# Mutating a nanobody against bacterial thioredoxin

The target is a bacterial thioredoxin, a small protein that reduces disulfide bonds.

Target sequence: MKMVKYVESIDEFKEYVGSGKVVMDFYAEWCGPCKMLTPVLEEVSKKLEGQVRIVKCDIDKFPEIASAFKVMSVPTLIYFQDGKAITAMSGYMPEPQLLNWISEAQKKAA

Starting nanobody: QVQLVESGGGLVQVGGSLRLSCVVSGSDDDFDWIGWYRQAPGKRREMVADIFGPSLTTYAGSVKGRFTISRDNAKKTSYLQMNNVKPEDTGVYYCRLLDGRSYWGQGTQVTVSS

The two are predicted to dock like this:
Amino acid sequence: MKMVKYVESIDEFKEYVGSGKVVMDFYAEWCGPCKMLTPVLEEVSKKLEGQVRIVKCDIDKFPEIASAFKVMSVPTLIYFQDGKAITAMSGYMPEPQLLNWISEAQKKAA
Amino acid sequence: QVQLVESGGGLVQVGGSLRLSCVVSGSDDDFDWIGWYRQAPGKRREMVADIFGPSLTTYAGSVKGRFTISRDNAKKTSYLQMNNVKPEDTGVYYCRLLDGRSYWGQGTQVTVSS
């Protein structure tokens, strides 16, 4: 059972970000650092189960979503809360740093 | 307080055009999700179009190719351009902002006549 979800349509993207707390990981299949980040996202997803959902969006599959949110590099993470894009970061980070980034993002949303 | 005010509704002939406006006040945010909905007499309110972020637009199948949603962030205004209108487009048109919660305008009536 996978804790990390993948965007399969524009409507699904809108459903994920439209309510609650979501970290959207914009990635590409060709992206080495994105592959390194995946196990980190899986561990964070487990620790934040029921609190913050981790979702991945393939920029090659959904170029219009990537363009709309000005995703210029991969990986790029954007924290959404209740339909609002709160903050973003680019690049790989290990689990402690990612948890801290999510905590700070929640404070900005408050 | 966040408020949305729709305007631009009225009577339009079949095949004609009309532009609706939605002005958002009481928010300093660069909000990212504005939508237009409509409700015909005796029917449920339905989504017509929305724009999420600067350019992510979606449309109901019944209006695709005829209606265009846009925004002017400097004026804090969203527009719904309605072209080639049909009798089925008659209804009250509502603007919605999703920003932590949903905010709705009062609606503006559009009536398509033959």
């Amino acid at each position: 059972m996978k804790m990390v979800k993948y965007v399969e349509s524009i409507d699904e993207f809108k459903e994920y970000v439209g309510s609650g707390k979501v970290v959207m990981d914009f990635y590409a299949e060709w992206c080495g650092p994105c592959k390194m980040l995946t196990p980190v996202l899986e561990e964070v997803s487990k620790k934040l189960e029921g609190q913050v959902r981790i979702v991945k969006c393939d920029i090659d599959k959904f170029p219009e979503i990537a363009s709309a949110f000005k995703v210029m590099s991969v990986p790029t993470l954007i924290y959404f809360q209740d339909g609002k894009a709160i903050t973003a970061m680019s690049g790989y980070m290990p689990e402690p740093q990612l948890l801290n980034w999510i905590s700070e993002a929640q404070k900005k949303a408050a | 307080q966040v408020q949305l005010v729709e305007s631009g509704g009225g009577l339009v002939q079949v095949g004609g055009s009309l532009r609706l406006s939605c002005v958002v006040s009481g928010s300093d945010d660069d909000f990212d999700w504005i939508g237009w909905y409509r409700q015909a007499p005796g029917k449920r309110r339905e989504m017509v179009a929305d724009i999420f972020g600067p350019s992510l637009t979606t449309y109901a199948g019944s209006v695709k190719g005829r209606f265009t949603i846009s925004r002017d962030n400097a004026k804090k205004t969203s527009y719904l351009q309605m072209n080639n209108v049909k009798p089925e487009d008659t209804g009250v048109y509502y603007c919605r902002l999703l920003d932590g919660r949903s905010y709705w305008g009062q609606g503006t009536q559009v009536t398509v006549s033959s």

The site spans the target's helical residues Ile10, Lys14, Val17, Gly18, Glu64, Ile65 and Ser67 to Phe69, strand residues Gln81 and Lys84, and loop residues Lys70, Asp82 and Gly83. Nothing here is measured: all structures and binding outcomes are predictions.

Numbering is sequential along each chain, without an antibody scheme. Mutations are always in the nanobody, and each mutant is compared with the reference, the best design so far.

## S55F and L98T

Ser55 in CDR2 becomes phenylalanine and Leu98 in CDR3 becomes threonine. The starting design has no reliable pose, so neither has known contacts. Modeling suggests that the pair loosens binding. The mutant also lacks a reliable pose, and neither mutation can be blamed individually.

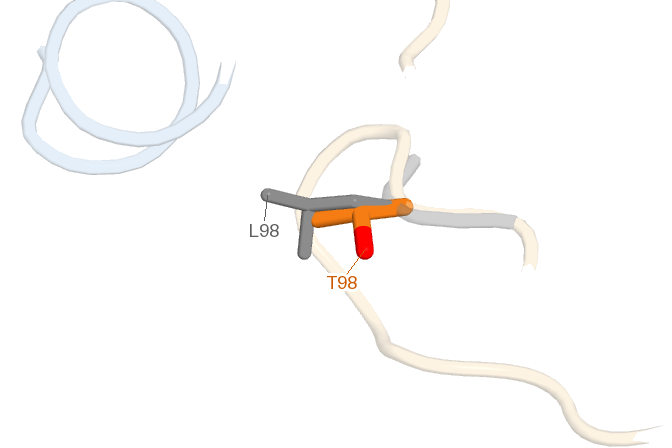
L98T, with the old binder overlaid on the new pose and no target residue near enough to draw; close-ups show old side chains in gray, new ones in orange and target residues in blue. The close-ups each come from a single predicted structure, whose polar contacts are dashed; only those that persist from model to model count as bonds in the text.

## L56D

CDR2's Leu56, also without known partners, becomes a charged aspartate. We'd expect weaker binding than the reference's. The pose stays uncertain, leaving no contacts to explain the result.

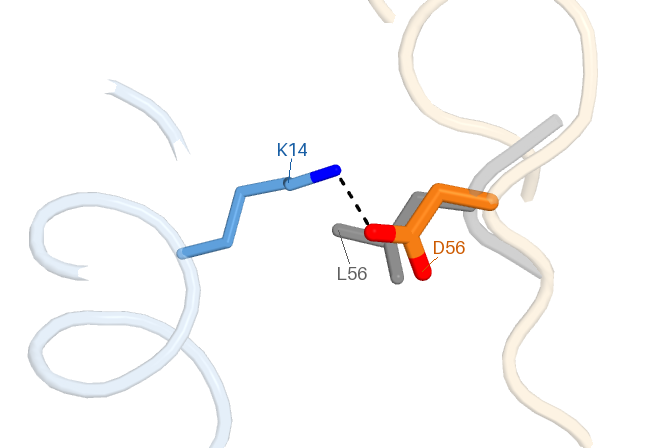
L56D near target Lys14, with the old binder overlaid on the new pose.

## P54V

Pro54 in CDR2, likewise unplaced on the target, becomes valine. Once this is introduced, the predicted interaction strengthens greatly. A credible pose appears, with Val54 resting against target Ala68 and hydrogen bonding to it, backbone to backbone. Replacing proline frees a backbone NH and relaxes the loop's geometry, either of which may permit this pairing. P54V becomes the reference.

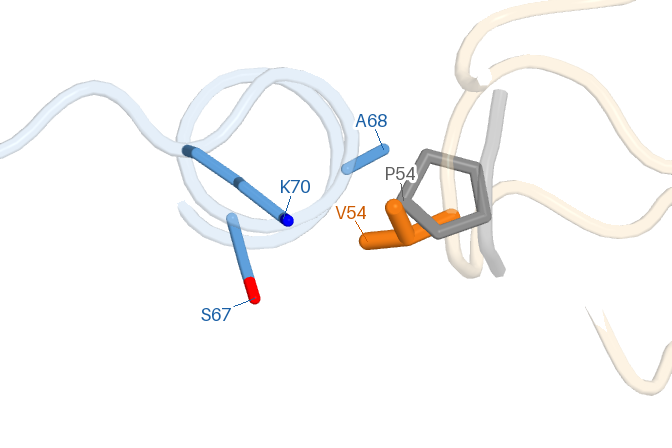
P54V with target Ser67, Ala68 and Lys70.

## F31G

Phe31 in CDR1 lies against target Phe69, Lys70 and Ala85. With glycine here, the nanobody is predicted to bind far worse. The pose becomes unreliable, perhaps because the loop loses hydrophobic bulk and gains flexibility.

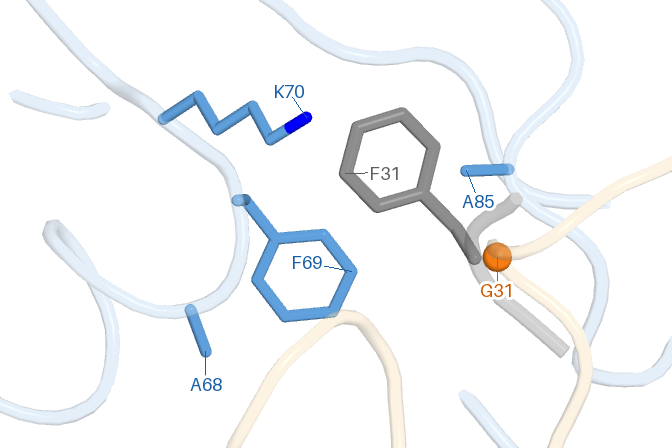
F31G with target Ala68, Phe69, Lys70 and Ala85.

## D99N

Asp99 in CDR3 touches target Lys84 and forms a salt bridge with it. Carrying asparagine instead, the modeled complex appears more stable. Asn99 stays against Lys84 and hydrogen bonds to it. A neutral amide may be cheaper to shield from water, though the contacts alone do not explain the gain. D99N joins P54V in the reference.

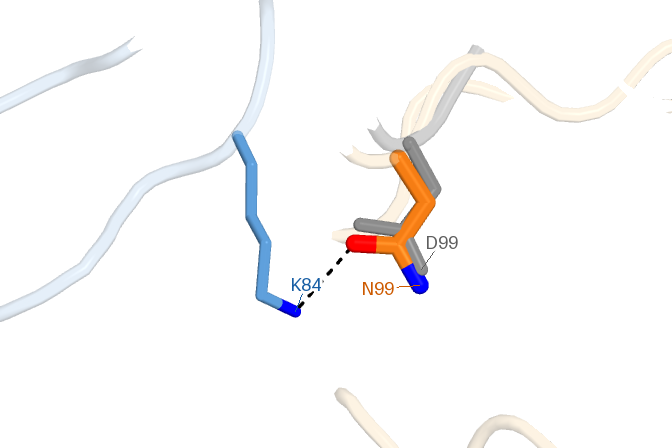
D99N with target Lys84.

## G100Y

Gly100 in CDR3, whose backbone hydrogen bonds to that of target Asp82, becomes tyrosine. With this in place, predicted binding falls sharply. Tyr100 contacts and hydrogen bonds to target Lys84, and Asn99 reaches target Gly83, but the Asp82 bond is gone. The nanobody's Trp33 also leaves target Gly18 and Gly83, and its Phe52 leaves target Phe80. Accommodating the side chain seems to shift the wider interface.

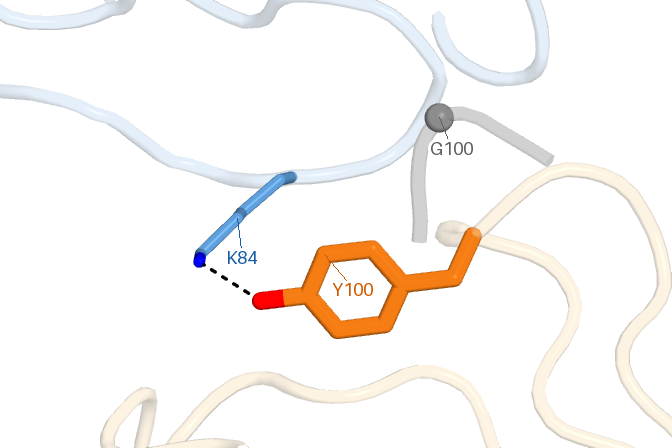
G100Y with target Lys84, the old binder overlaid on the new pose.

## V54A

Val54, which touches target Ala68 and pairs with its backbone, shrinks to alanine. The modeled complex suggests looser binding. Ala54 keeps both interactions, so valine's advantage may lie in fuller packing or a branched side chain that steadies the backbone. Valine stays.

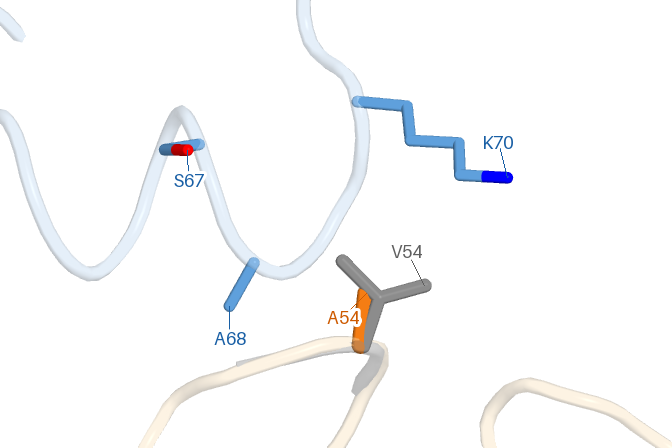
V54A with target Ser67, Ala68 and Lys70.

## L56I

Leu56, nestled against target Ile10, Phe13, Glu64 and Ile65, becomes its isomer isoleucine. We'd expect much weaker binding. Ile56 keeps Ile65 but otherwise moves to Ala68 and Phe69, and Val54 loses its backbone bond. Branching closer to the backbone probably fits this patch poorly and displaces CDR2.

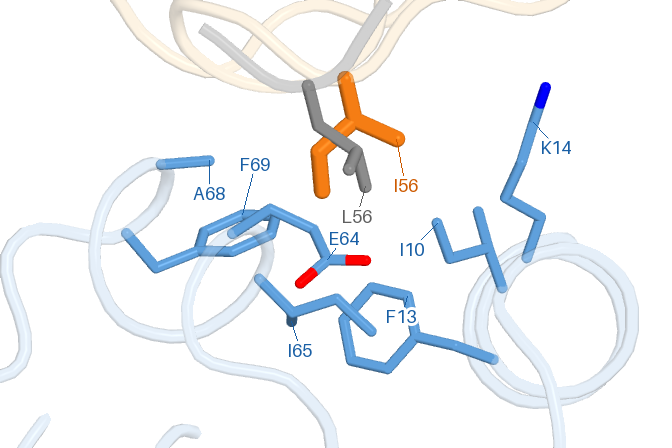
L56I with target Ile10, Phe13, Lys14, Glu64, Ile65, Ala68 and Phe69.

## G100S

Gly100, bonded to the backbone of target Asp82, becomes serine. The computed interaction weakens greatly. Ser100 touches Asp82 without that bond, while the nanobody's Leu98 loses target Gly83 and its Asn99 loses the hydrogen bond to Lys84. Even a small side chain disrupts CDR3, suggesting a loop shape that suits glycine best.

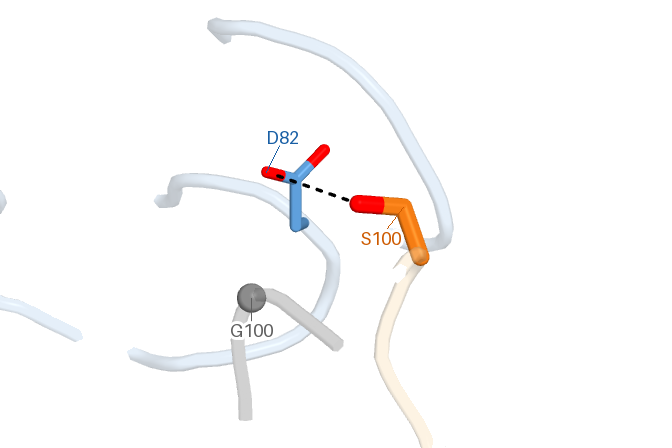
G100S with target Asp82, the old binder overlaid on the new pose.

## L56A

Alanine replaces Leu56, shortening the side chain that meets target Ile10, Phe13, Glu64 and Ile65. This mutant is predicted to bind far worse, and no dependable pose remains. Together with L56I, this suggests that the patch needs both leucine's reach and its shape.

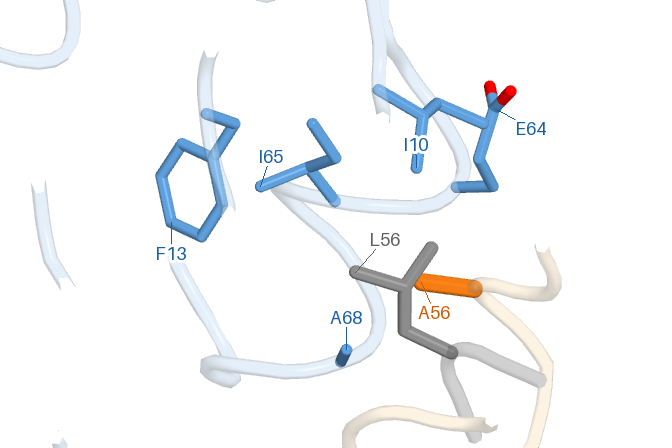
L56A with target Ile10, Phe13, Glu64, Ile65 and Ala68.

## F31N

Phe31, touching target Phe69 and Lys70 in the current reference, becomes asparagine. The modeled complex appears much less stable, and its pose is again uncertain. A polar amide apparently substitutes for hydrophobic bulk no more successfully than glycine does.

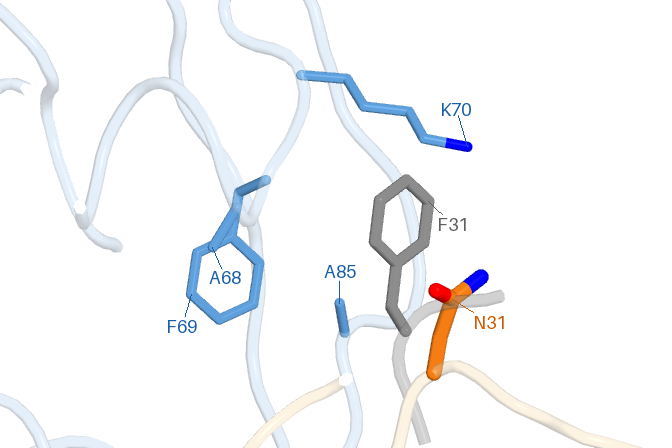
F31N with target Ala68, Phe69, Lys70 and Ala85.

## F31L and F52I

Leucine replaces Phe31, which meets target Phe69 and Lys70. Isoleucine replaces CDR2's Phe52, which meets target Phe13, Val17, Phe69 and Phe80. With both in place, predicted binding rises.

Leu31 makes no persistent target contact, and Ile52 sits against Lys14 and Phe69. The nanobody's Trp33 gains target Val17 and its Leu98 gains Gly18, while Leu56 gives up Phe13 and Ile65 and Asn99 loses its hydrogen bond to Lys84. Smaller hydrophobic side chains may let the loops settle differently, and position 31 may matter mainly for supporting CDR1. Neither mutation can be credited alone, and both enter the reference.

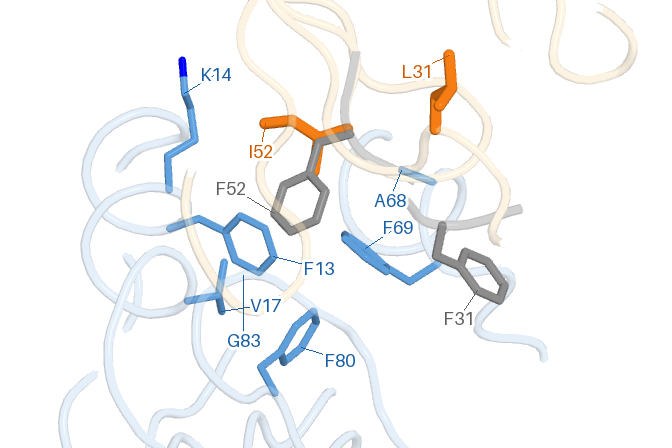
F31L and F52I with target Phe13, Lys14, Val17, Ala68, Phe69, Phe80 and Gly83.

## L98Y

Leu98, lying over target Gly18, Asp82 and Gly83, becomes tyrosine. The model suggests that this loosens binding. Tyr98 keeps both glycines but loses Asp82, although Asn99 regains its hydrogen bond to Lys84. A rigid ring may fit this backbone-rich surface less well than leucine.

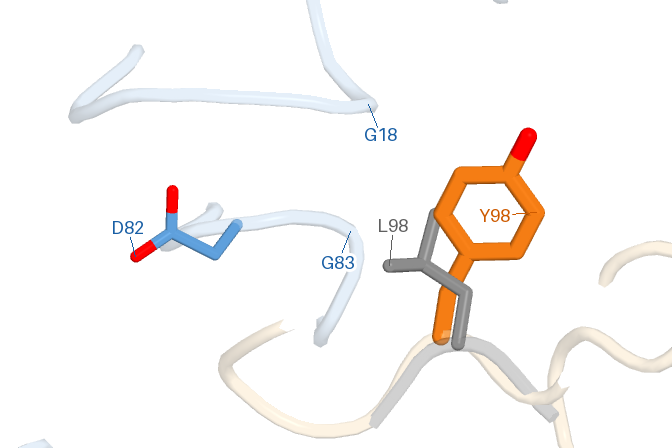
L98Y with target Gly18, Asp82 and Gly83.

## G100T

Threonine replaces Gly100, still backbone-bonded to target Asp82. We'd expect weaker binding than the reference's. Thr100 preserves the bond and adds contact with target Lys84, so the contacts do not explain the loss. Strain in a loop suited to glycine is one possibility.

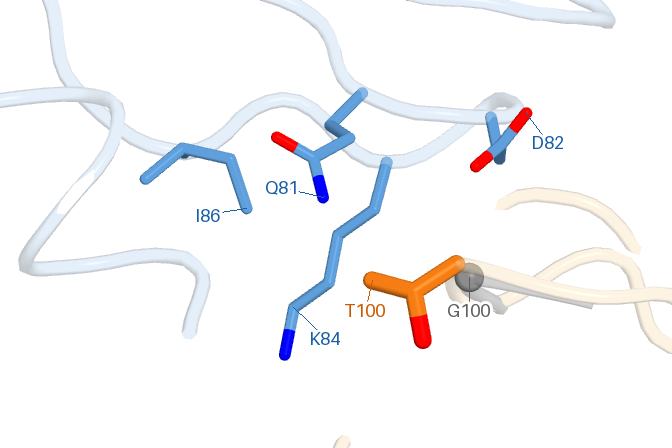
G100T with target Gln81, Asp82, Lys84 and Ile86.

## D29E and G100L

CDR1's Asp29, salt-bridged to target Lys84, lengthens to glutamate, while Gly100, paired with target Asp82, becomes leucine. The predicted interaction weakens greatly, and the mutant cannot be placed reliably. The other position 100 mutants make leucine a plausible cause, but D29E's share is unknown.

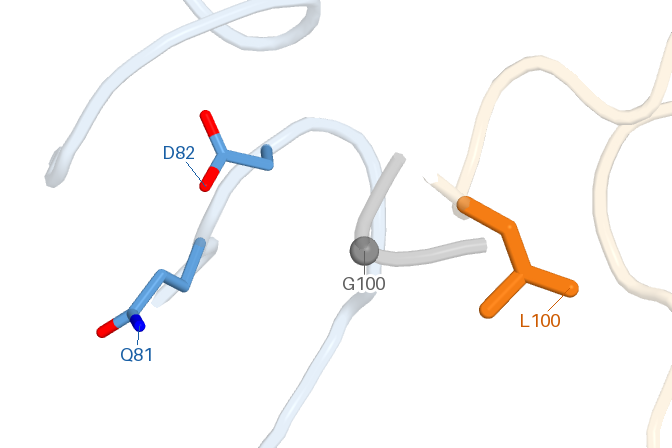
G100L with target Gln81 and Asp82, the mutant overlaid on the reference's pose.

## L98F

Phenylalanine replaces Leu98 over target Gly18, Asp82 and Gly83. This mutant is predicted to bind far worse. Yet Phe98 keeps the same partners, and Leu56 regains target Phe13 and Ile65. An awkward aromatic fit would agree with L98Y, but the contacts do not account for so large a loss.

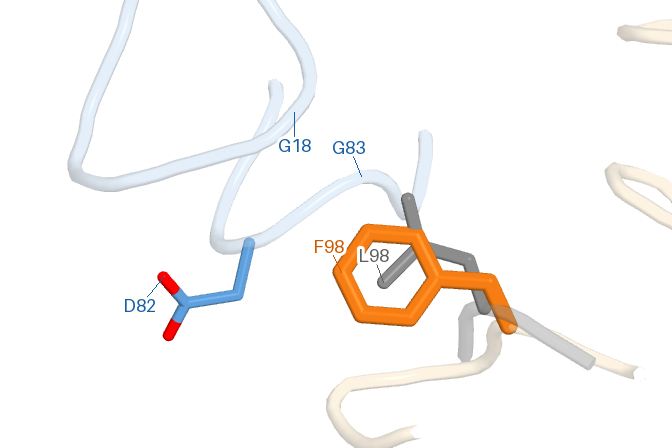
L98F with target Gly18, Asp82 and Gly83.

## W33Q

Trp33 in CDR1, spanning target Lys14, Val17, Gly18 and Gly83, becomes glutamine. The modeled complex appears much less stable. Gln33 touches Gly83 and hydrogen bonds to its backbone, but loses the helix. That polar bond probably cannot replace the indole's broad packing surface.

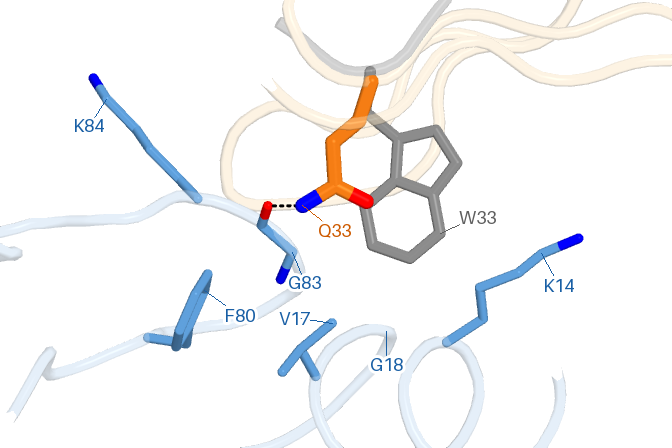
W33Q with target Lys14, Val17, Gly18, Phe80, Gly83 and Lys84.

## What the target wants

The best design carries F31L, F52I, P54V and D99N. It has a confidently modeled interface and is predicted to bind far better than the start.

Best design: QVQLVESGGGLVQVGGSLRLSCVVSGSDDDLDWIGWYRQAPGKRREMVADIIGVSLTTYAGSVKGRFTISRDNAKKTSYLQMNNVKPEDTGVYYCRLLNGRSYWGQGTQVTVSS

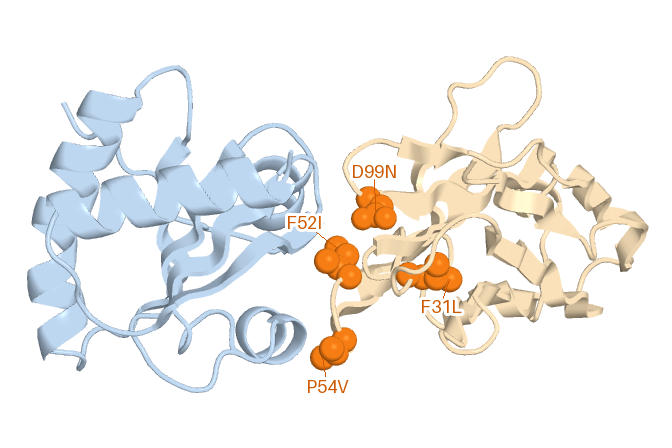
The whole complex, with the target pale blue, the nanobody pale orange and side chains that differ from the start as orange spheres.

The predictions favor well-fitted hydrophobic side chains against the target's helices: Trp33 across Lys14, Val17 and Gly18, Ile52 against Lys14 and Phe69, and Leu56 against Ile10 and Glu64. Val54 touches target Ala68 and Lys70 and pairs with Ala68's backbone. Position 31 seems to need hydrophobic bulk even without steady target contact.

In CDR3, they favor Leu98 over target Gly18, Asp82 and Gly83, neutral Asn99 beside Lys84, and Gly100 bonded to Asp82's backbone. Polar partners also meet the target's lysines: Asp29 forms a salt bridge with Lys84, while Asp50 forms one with Lys14 and Thr58 hydrogen bonds to it. These partners' individual contributions remain untested.

The predictions disfavor proline or alanine at 54, shortening or rebranching Leu56, glycine or asparagine at 31, glutamine at 33, aromatic rings at 98, and every side chain tried at 100. New hydrogen bonds or contacts do not by themselves improve predicted binding, especially when they cost existing packing or backbone pairing.